Editing a nanobody against a DUF2188 domain-containing protein

The starting design is a nanobody (VHH) modelled against a bacterial DUF2188 domain-containing protein. All structures and binding outcomes here come from computation, not experiment.

Target sequence: MPYEVYLYSIPKVSDDGKQSIPGPDSKRQEFASVDQARSFVNENKDKYDRIVLMESGGDGQKVVERYVDGNQA

Starting nanobody: QVQLQESGGGLVQAGGSLRLSCAASGTIYSILEMGWYRQAPGKEREFVAAIEDSGRTYYADSVKGRFTISRDNAKNTVYLQMNSLKPEDTAVYYCAVELRRSPGGPSYFYWGQGTQVTVSS

Predicted structure:
Amino acid sequence: MPYEVYLYSIPKVSDDGKQSIPGPDSKRQEFASVDQARSFVNENKDKYDRIVLMESGGDGQKVVERYVDGNQA
Amino acid sequence: QVQLQESGGGLVQAGGSLRLSCAASGTIYSILEMGWYRQAPGKEREFVAAIEDSGRTYYADSVKGRFTISRDNAKNTVYLQMNSLKPEDTAVYYCAVELRRSPGGPSYFYWGQGTQVTVSS
Repeated sequence: MPYEVYLYSIPKVSDDGKQSIPGPDSKRQEFASVDQARSFVNENKDKYDRIVLMESGGDGQKVVERYVDGNQA
Repeated sequence: QVQLQESGGGLVQAGGSLRLSCAASGTIYSILEMGWYRQAPGKEREFVAAIEDSGRTYYADSVKGRFTISRDNAKNTVYLQMNSLKPEDTAVYYCAVELRRSPGGPSYFYWGQGTQVTVSS
């Protein structure tokens, strides 16, 4: 599969700054096309704090898209 | 060409400590983020900790308070100090680095080959 998406959450800090609020477990998935990978990202970008869409294989995985807190960075 | 060299894994009793290291070398212009992921047999690879170039750190809930991530920018090296280890921490730990190889170019994500951490009860 030439495309890979990693999704992970960073524990949120409560409004008073004293509690850690957990998010969903990290996830990794491979896709045959960039369009399938983007659809998966769109389904999950509101659920995960960090999402990285990469090309698989070769010398390093080229980052195609990166999302921070639901916004493309 | 970028290479990641991981070290520091091994066998340790519950309650013990280990320190993982991962050095990045090769065609590196700037490092955006360094981190650690782990994979136990039969499970998905999961996020453990990351540190940005700004110094901001992030931890999975399962390790917060027990693990500390740090980096040495002069050596392009990330460390994971793992304290109060539990059998549930048993996994292959992978270093992961996001970096740019040239100014203005795209960023790339690199994975280490993994180092085994085994925590016995």

Residues are numbered sequentially along each chain, not by an antibody scheme. The nanobody's CDR3 loop lies along target residues D59 to V63, with backbone hydrogen bonds to strand residues Q61 and V63. Its glutamates pair with target R50 and R66, while its framework meets target Y6 and Y8. Each candidate edits the nanobody and is compared with the parent sequence, the best design so far.

Q: Assume F to S at position 109 and Y to I at position 110 are introduced in CDR3. F109 rests on target M54 and pairs backbones with Q61; Y110 covers target D59 and G60. Is binding predicted to drop?

A: Yes, and no reliable pose emerges. Serine probably covers too little of M54, though either edit could be responsible.

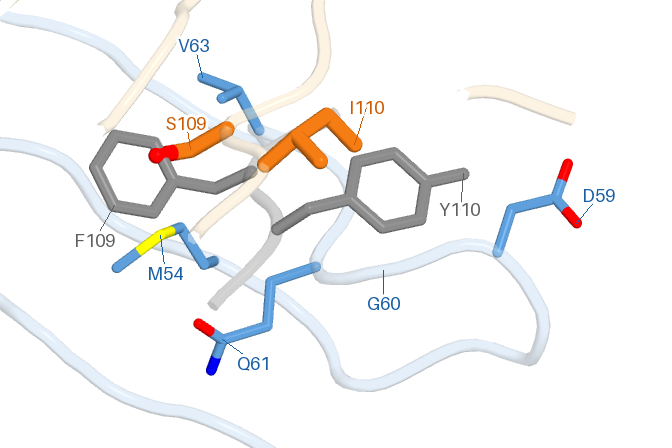
F to S at position 109 and Y to I at position 110 near target M54, D59 and Q61, with old side chains gray, new ones orange and target residues blue. The close-ups each come from a single predicted structure, whose polar contacts are dashed; the description keeps to bonds found in a majority of the models.

Q: Can I order E to R at positions 52 (CDR2) and 98 (CDR3) without losing predicted binding? These glutamates form salt bridges with target R50 and R66, respectively.

A: No, predicted binding drops, and the pose is uncertain. Both edits put positive charge beside a target arginine, so repulsion is plausible.

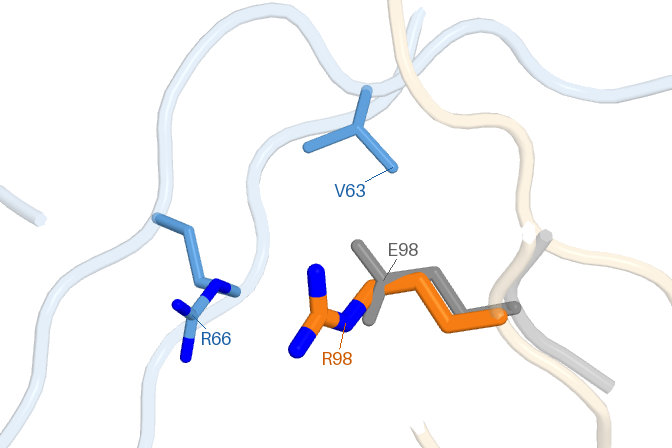
E to R at position 98 near target V63 and R66.

Q: I'm considering Y to S at position 108 with Y to L at position 110. Y108 lies against target Q61 and K62, and Y110 against target D59 and G60. Is predicted binding better or worse?

A: Worse, with no dependable placement. Removing both rings may strip too much surface from CDR3.

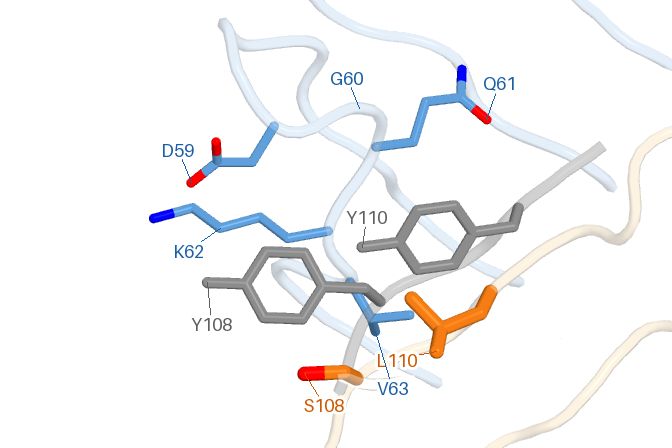
Y to S at position 108 and Y to L at position 110 along target D59 to V63.

Q: True or false: Y to I at position 58 with F to M at position 109 weakens predicted binding. Y58, in CDR2, touches target I10 and hydrogen-bonds to R50; F109 sits on target M54.

A: False; predicted binding tightens, and this becomes the parent sequence. I58 gives up the hydrogen bond but nestles against target Y8 and I10, while M109 keeps its predecessor's contacts. Better hydrophobic fit at either site could explain the gain.

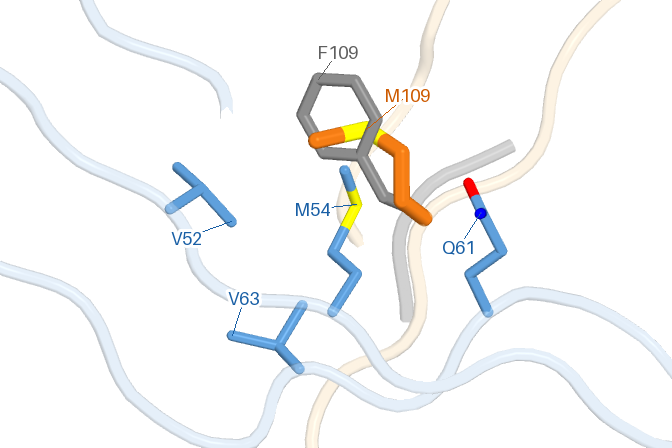
F to M at position 109 near target V52, M54 and Q61.

Q: Does Y to F at position 59 with Y to K at position 110 reduce predicted binding? Y59, in CDR2, grazes target P11; Y110 covers and hydrogen-bonds to target D59.

A: Yes, it does, leaving no trustworthy pose. Lysine could complement the aspartate's charge, but may replace the ring's flat surface poorly.

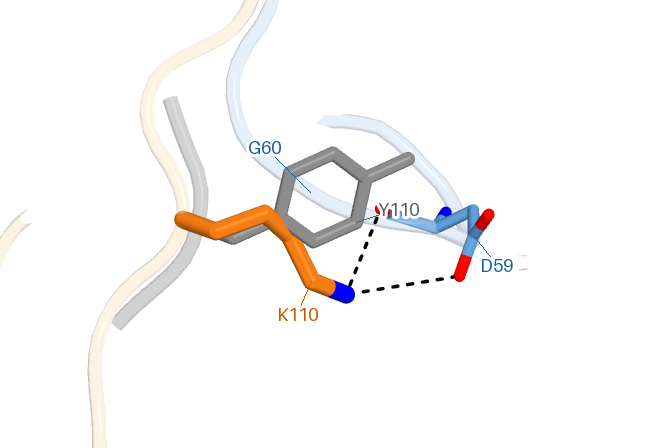
Y to K at position 110 near target D59 and G60.

Q: Assume E to Q at position 52 and E to K at position 98 replace the partners of target R50 and R66. Is binding predicted to drop?

A: Yes, sharply, and the model cannot settle on a pose. Glutamine removes one charge attraction and lysine reverses the other; either may matter.

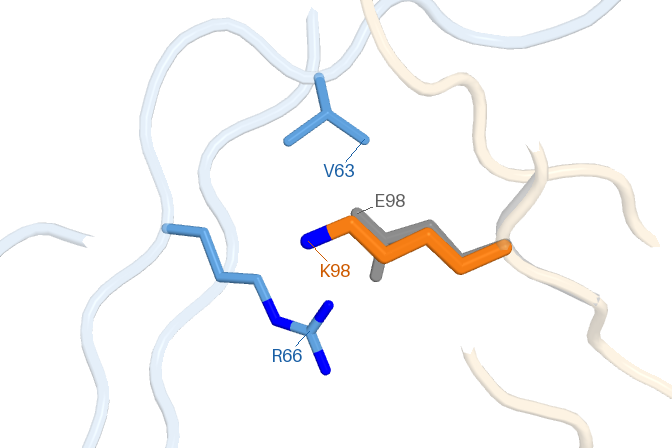
E to K at position 98, laid onto the earlier pose, near target V63 and R66.

Q: Can I order E to N at position 33 with Y to V at position 59 without losing predicted binding? E33, in CDR1, hydrogen-bonds to target Y8 and forms a salt bridge with R66; Y59 brushes target P11.

A: Yes, binding is predicted to improve, and both edits carry forward. N33 only skims target R66, and V59 remains marginal at target P11. The contacts do not explain the gain, but this salt bridge appears dispensable.

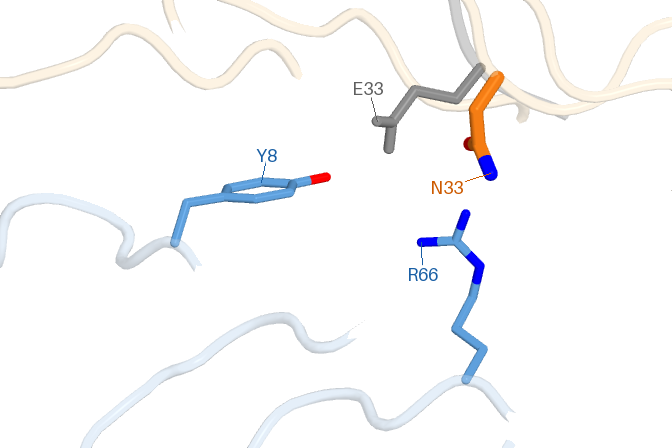
E to N at position 33 near target Y8 and R66.

Q: I'm weighing E to I at position 52 with E to G at position 98. E52 pairs with target R50; E98 pairs with target R66 and touches V63. Is predicted binding better or worse?

A: Far worse, without a credible pose. Both salt bridges become impossible, and glycine leaves no side chain to cover target V63, which probably adds to the cost.

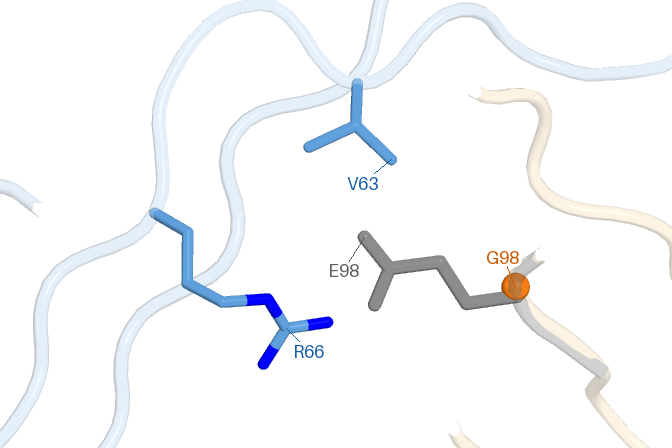
E to G at position 98, laid onto the earlier pose, near target V63 and R66.

Q: True or false: M to L at position 109 with Y to T at position 110 weakens predicted binding. These residues cover target M54 and target D59 and G60, respectively.

A: True, predicted binding falls steeply, and no firm pose remains. Branched leucine may fit differently from flexible methionine, and threonine offers much less surface than a ring.

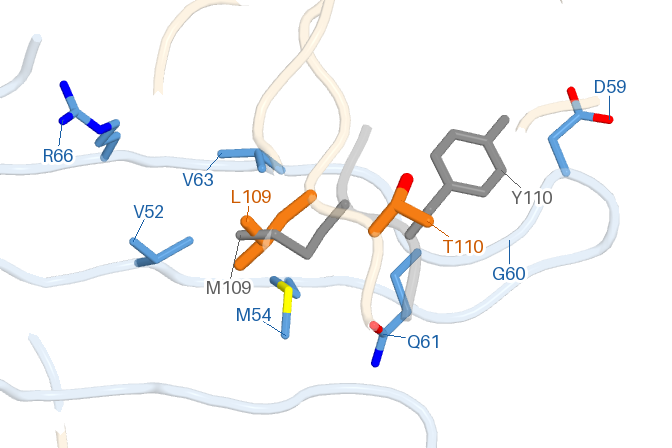
M to L at position 109 and Y to T at position 110 near target M54, D59 and G60.

Q: Does E to K at position 52 with E to Q at position 98, again replacing the partners of target R50 and R66, reduce predicted binding?

A: Yes, greatly, and the placement is unreliable. Lysine would likely repel target R50, while glutamine keeps glutamate's shape without its charge. Their separate costs are unknown.

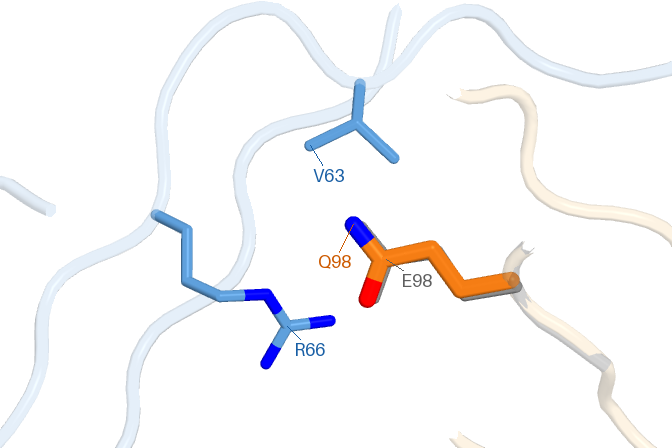
E to Q at position 98, laid onto the earlier pose, near target V63 and R66.

Q: Assume S to K at position 107 is introduced. This CDR3 serine pairs backbones with target V63. Is binding predicted to drop?

A: No, it is predicted to rise, and K107 joins the parent sequence. It keeps the backbone bond and also leans on V63, probably through its long hydrocarbon stem. Nearby, E98 gains packing against target R66, while Y108 loses it against target Q61.

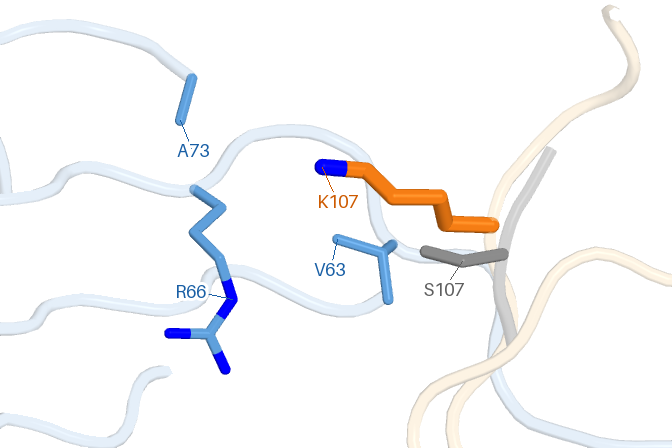
S to K at position 107 near target V63, R66 and A73.

Q: Can I order R to T at position 101 with Y to F at position 108 without losing predicted binding? In CDR3, R101 forms a salt bridge with target D59, and Y108 rests on target K62.

A: No, a large drop is predicted, with no convincing pose. Losing the salt bridge is a plausible cause, though the missing tyrosine hydroxyl may also count.

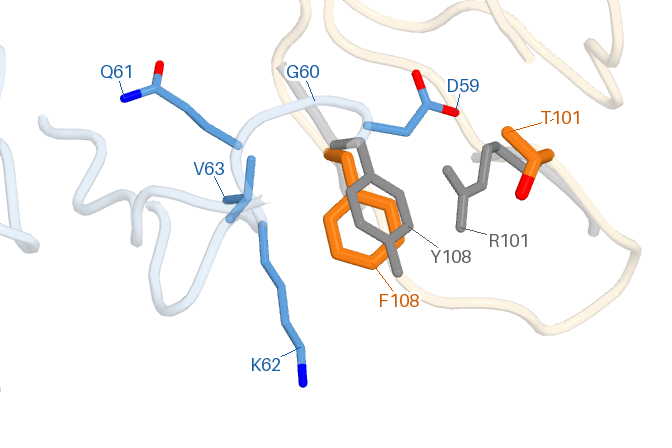
R to T at position 101 and Y to F at position 108, laid onto the earlier pose, near target D59 and K62.

Q: I'm considering V to I at position 59, on the fringe of target P11, with Y to H at position 108, against target K62. Is predicted binding better or worse?

A: Much worse. I59 stays peripheral, H108 only brushes target Q61, K62 and V63, and E98 loses its packing against target R66. The smaller ring probably supports this stretch less well.

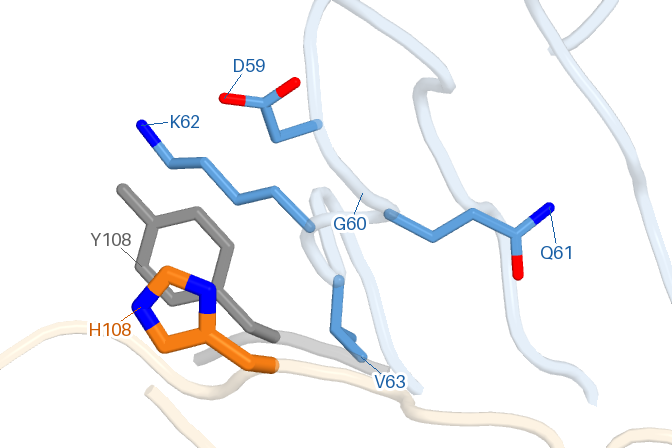
Y to H at position 108 near target Q61, K62 and V63.

Q: True or false: I to V at position 58 weakens predicted binding. I58 now contacts target Y8, I10 and R50.

A: False; predicted binding is roughly equal, and the parent sequence keeps I58. Valine loses target R50 but retains Y8 and I10, suggesting that those hydrophobic contacts matter more.

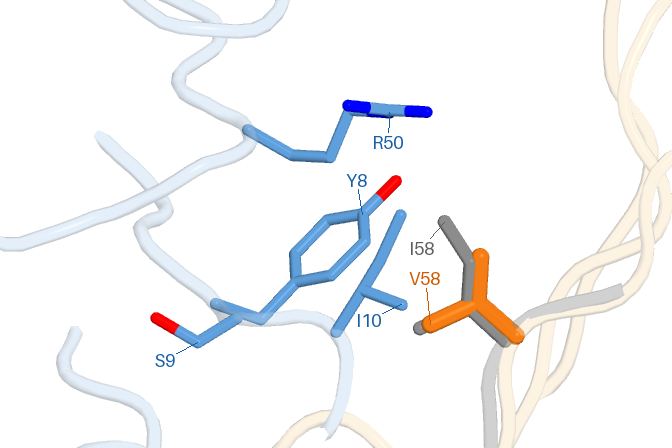
I to V at position 58 near target Y8, I10 and R50.

Q: Does V to E at position 59 with E to D at position 98 reduce predicted binding? V59 skims target P11; E98 touches target V63 and pairs with R66.

A: Yes, heavily, and the pose is unresolved. Aspartate keeps the charge but may lack the reach, and the new charge at position 59 could also hurt.

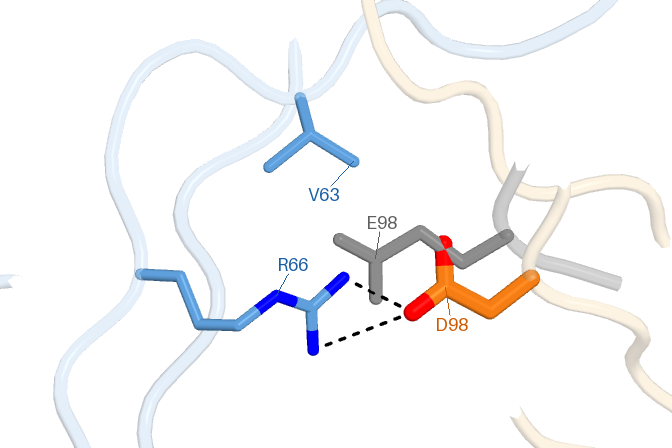
E to D at position 98 near target V63 and R66.

Q: Assume E to M at position 98 and L to V at position 99 are introduced. E98 contacts target V63 and R66; its neighbour L99 has no lasting target contact. Is binding predicted to drop?

A: No, it is predicted to rise, and both edits are kept. M98 trades the salt bridge for packing across target V52, V63 and R66, while V99 makes no steady contact. K107 gains a hydrogen bond to the target's A73 backbone; R101 and Y110 lose theirs to its D59 backbone. A long nonpolar chain plausibly suits these valines, though V99 may help indirectly.

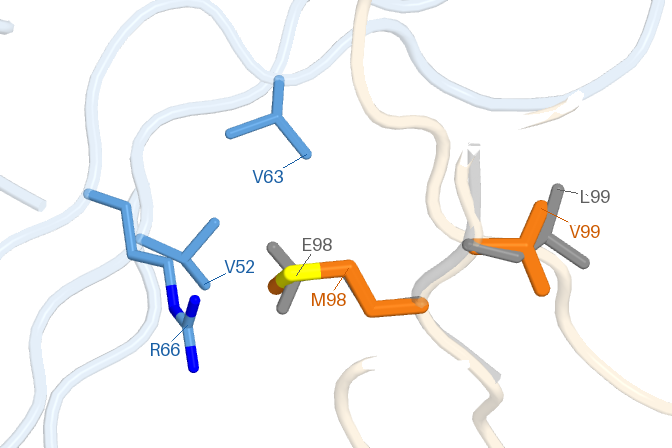
E to M at position 98 and L to V at position 99 near target V52, V63 and R66.

Q: Can I order A to L at position 50 with I to L at position 58 without losing predicted binding? In CDR2, A50 grazes target Y8, while I58 contacts target Y8, I10 and R50.

A: No, predicted binding drops. L50 now presses on Y8 and L58 loses it, perhaps through crowding. The nanobody's R56 gains a salt bridge with target D69, but its D61 loses a hydrogen bond to target G23.

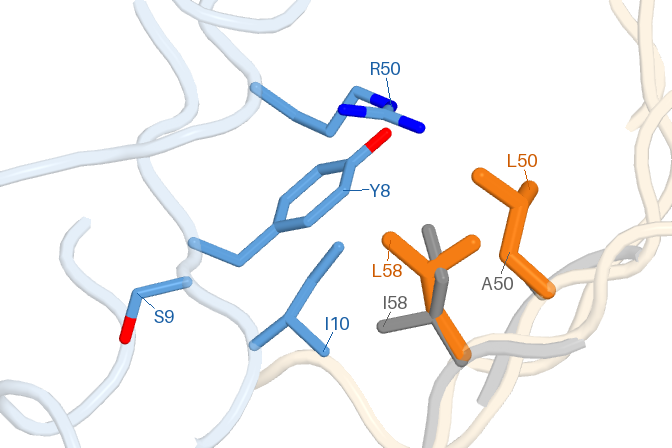
A to L at position 50 and I to L at position 58 near target Y8, I10 and R50.

Q: I'm weighing N to S at position 33 with Y to F at position 110. N33 brushes target Y8 and R66; Y110 covers target D59 and G60 and hydrogen-bonds to D59. Is predicted binding better or worse?

A: Neither; it is about the same, so the parent sequence stands. S33 stays marginal and F110 keeps the packing, suggesting the ring matters more than its hydroxyl. New contacts from L32 and E52 to target R66 may offset losses, however.

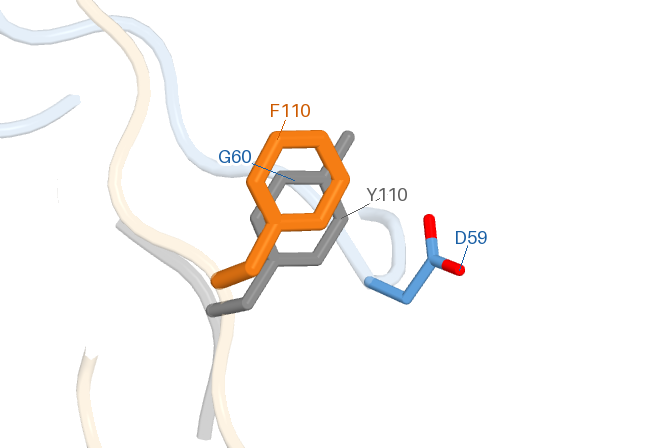
Y to F at position 110 near target D59 and G60.

Q: True or false: V to Y at position 59 with M to F at position 109 weakens predicted binding. Both restore starting residues, where V59 skims target P11 and M109 rests on target M54.

A: True, and the predicted loss is large. Y59 stays peripheral and F109 keeps methionine's contacts, so direct contacts explain little. R45 loses target Y6 and K107 loses target A73, while K64 gains target P11, hinting that the nanobody shifts.

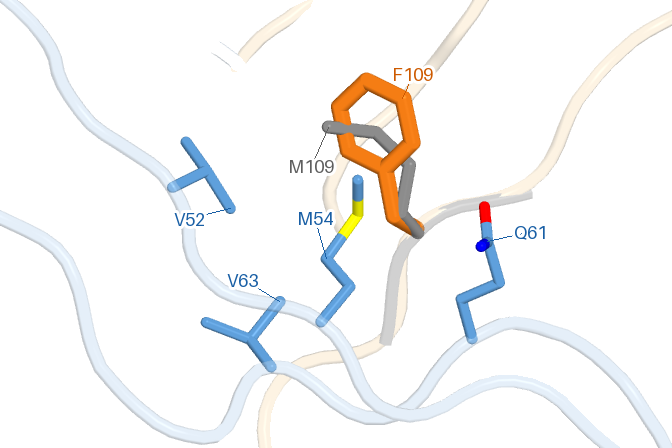
M to F at position 109 near target V52, M54 and Q61.

The best design overall carries N33, I58, V59, M98, V99, K107 and M109. It is predicted to bind far better than the start, with moderate confidence in its interface.

Final nanobody: QVQLQESGGGLVQAGGSLRLSCAASGTIYSILNMGWYRQAPGKEREFVAAIEDSGRTIVADSVKGRFTISRDNAKNTVYLQMNSLKPEDTAVYYCAVMVRRSPGGPKYMYWGQGTQVTVSS

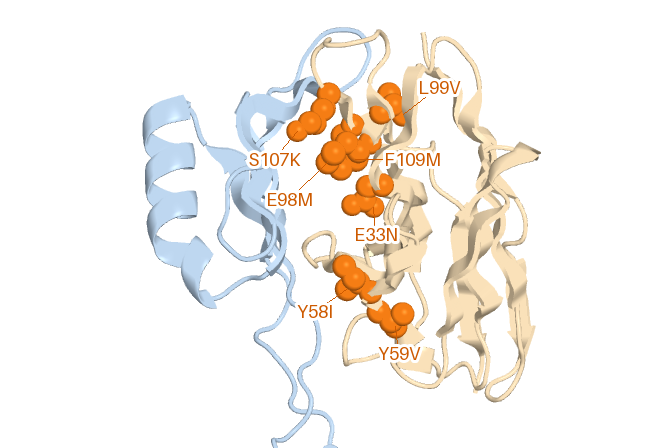
The final complex, with the target pale blue, the nanobody pale orange and side chains that differ from the start as orange spheres.

The predictions favor a CDR3 whose positions 107 and 109 pair backbones with target V63 and Q61, surrounded by well-fitting side chains. These are methionine at 98 over target V52 and V63, lysine at 107 along V63, tyrosine at 108 against K62, methionine at 109 on M54, and an aromatic ring at 110 over D59 and G60. In CDR2, they favor isoleucine or valine at 58 against target Y8 and I10, with alanine at 50 and valine at 59. Framework residues F47 and W111 cover target Y8 and Y6.

They also favor keeping E52 opposite target R50 and R101 opposite target D59, whereas the starting salt bridges from positions 33 and 98 appear replaceable. The changes to avoid are positive charge at 52 or 98, short side chains at 98, nonaromatic residues at 110 and added bulk at 50. Apart from those at 107 and 58, edits are tested only in pairs, so most of these preferences remain inferences.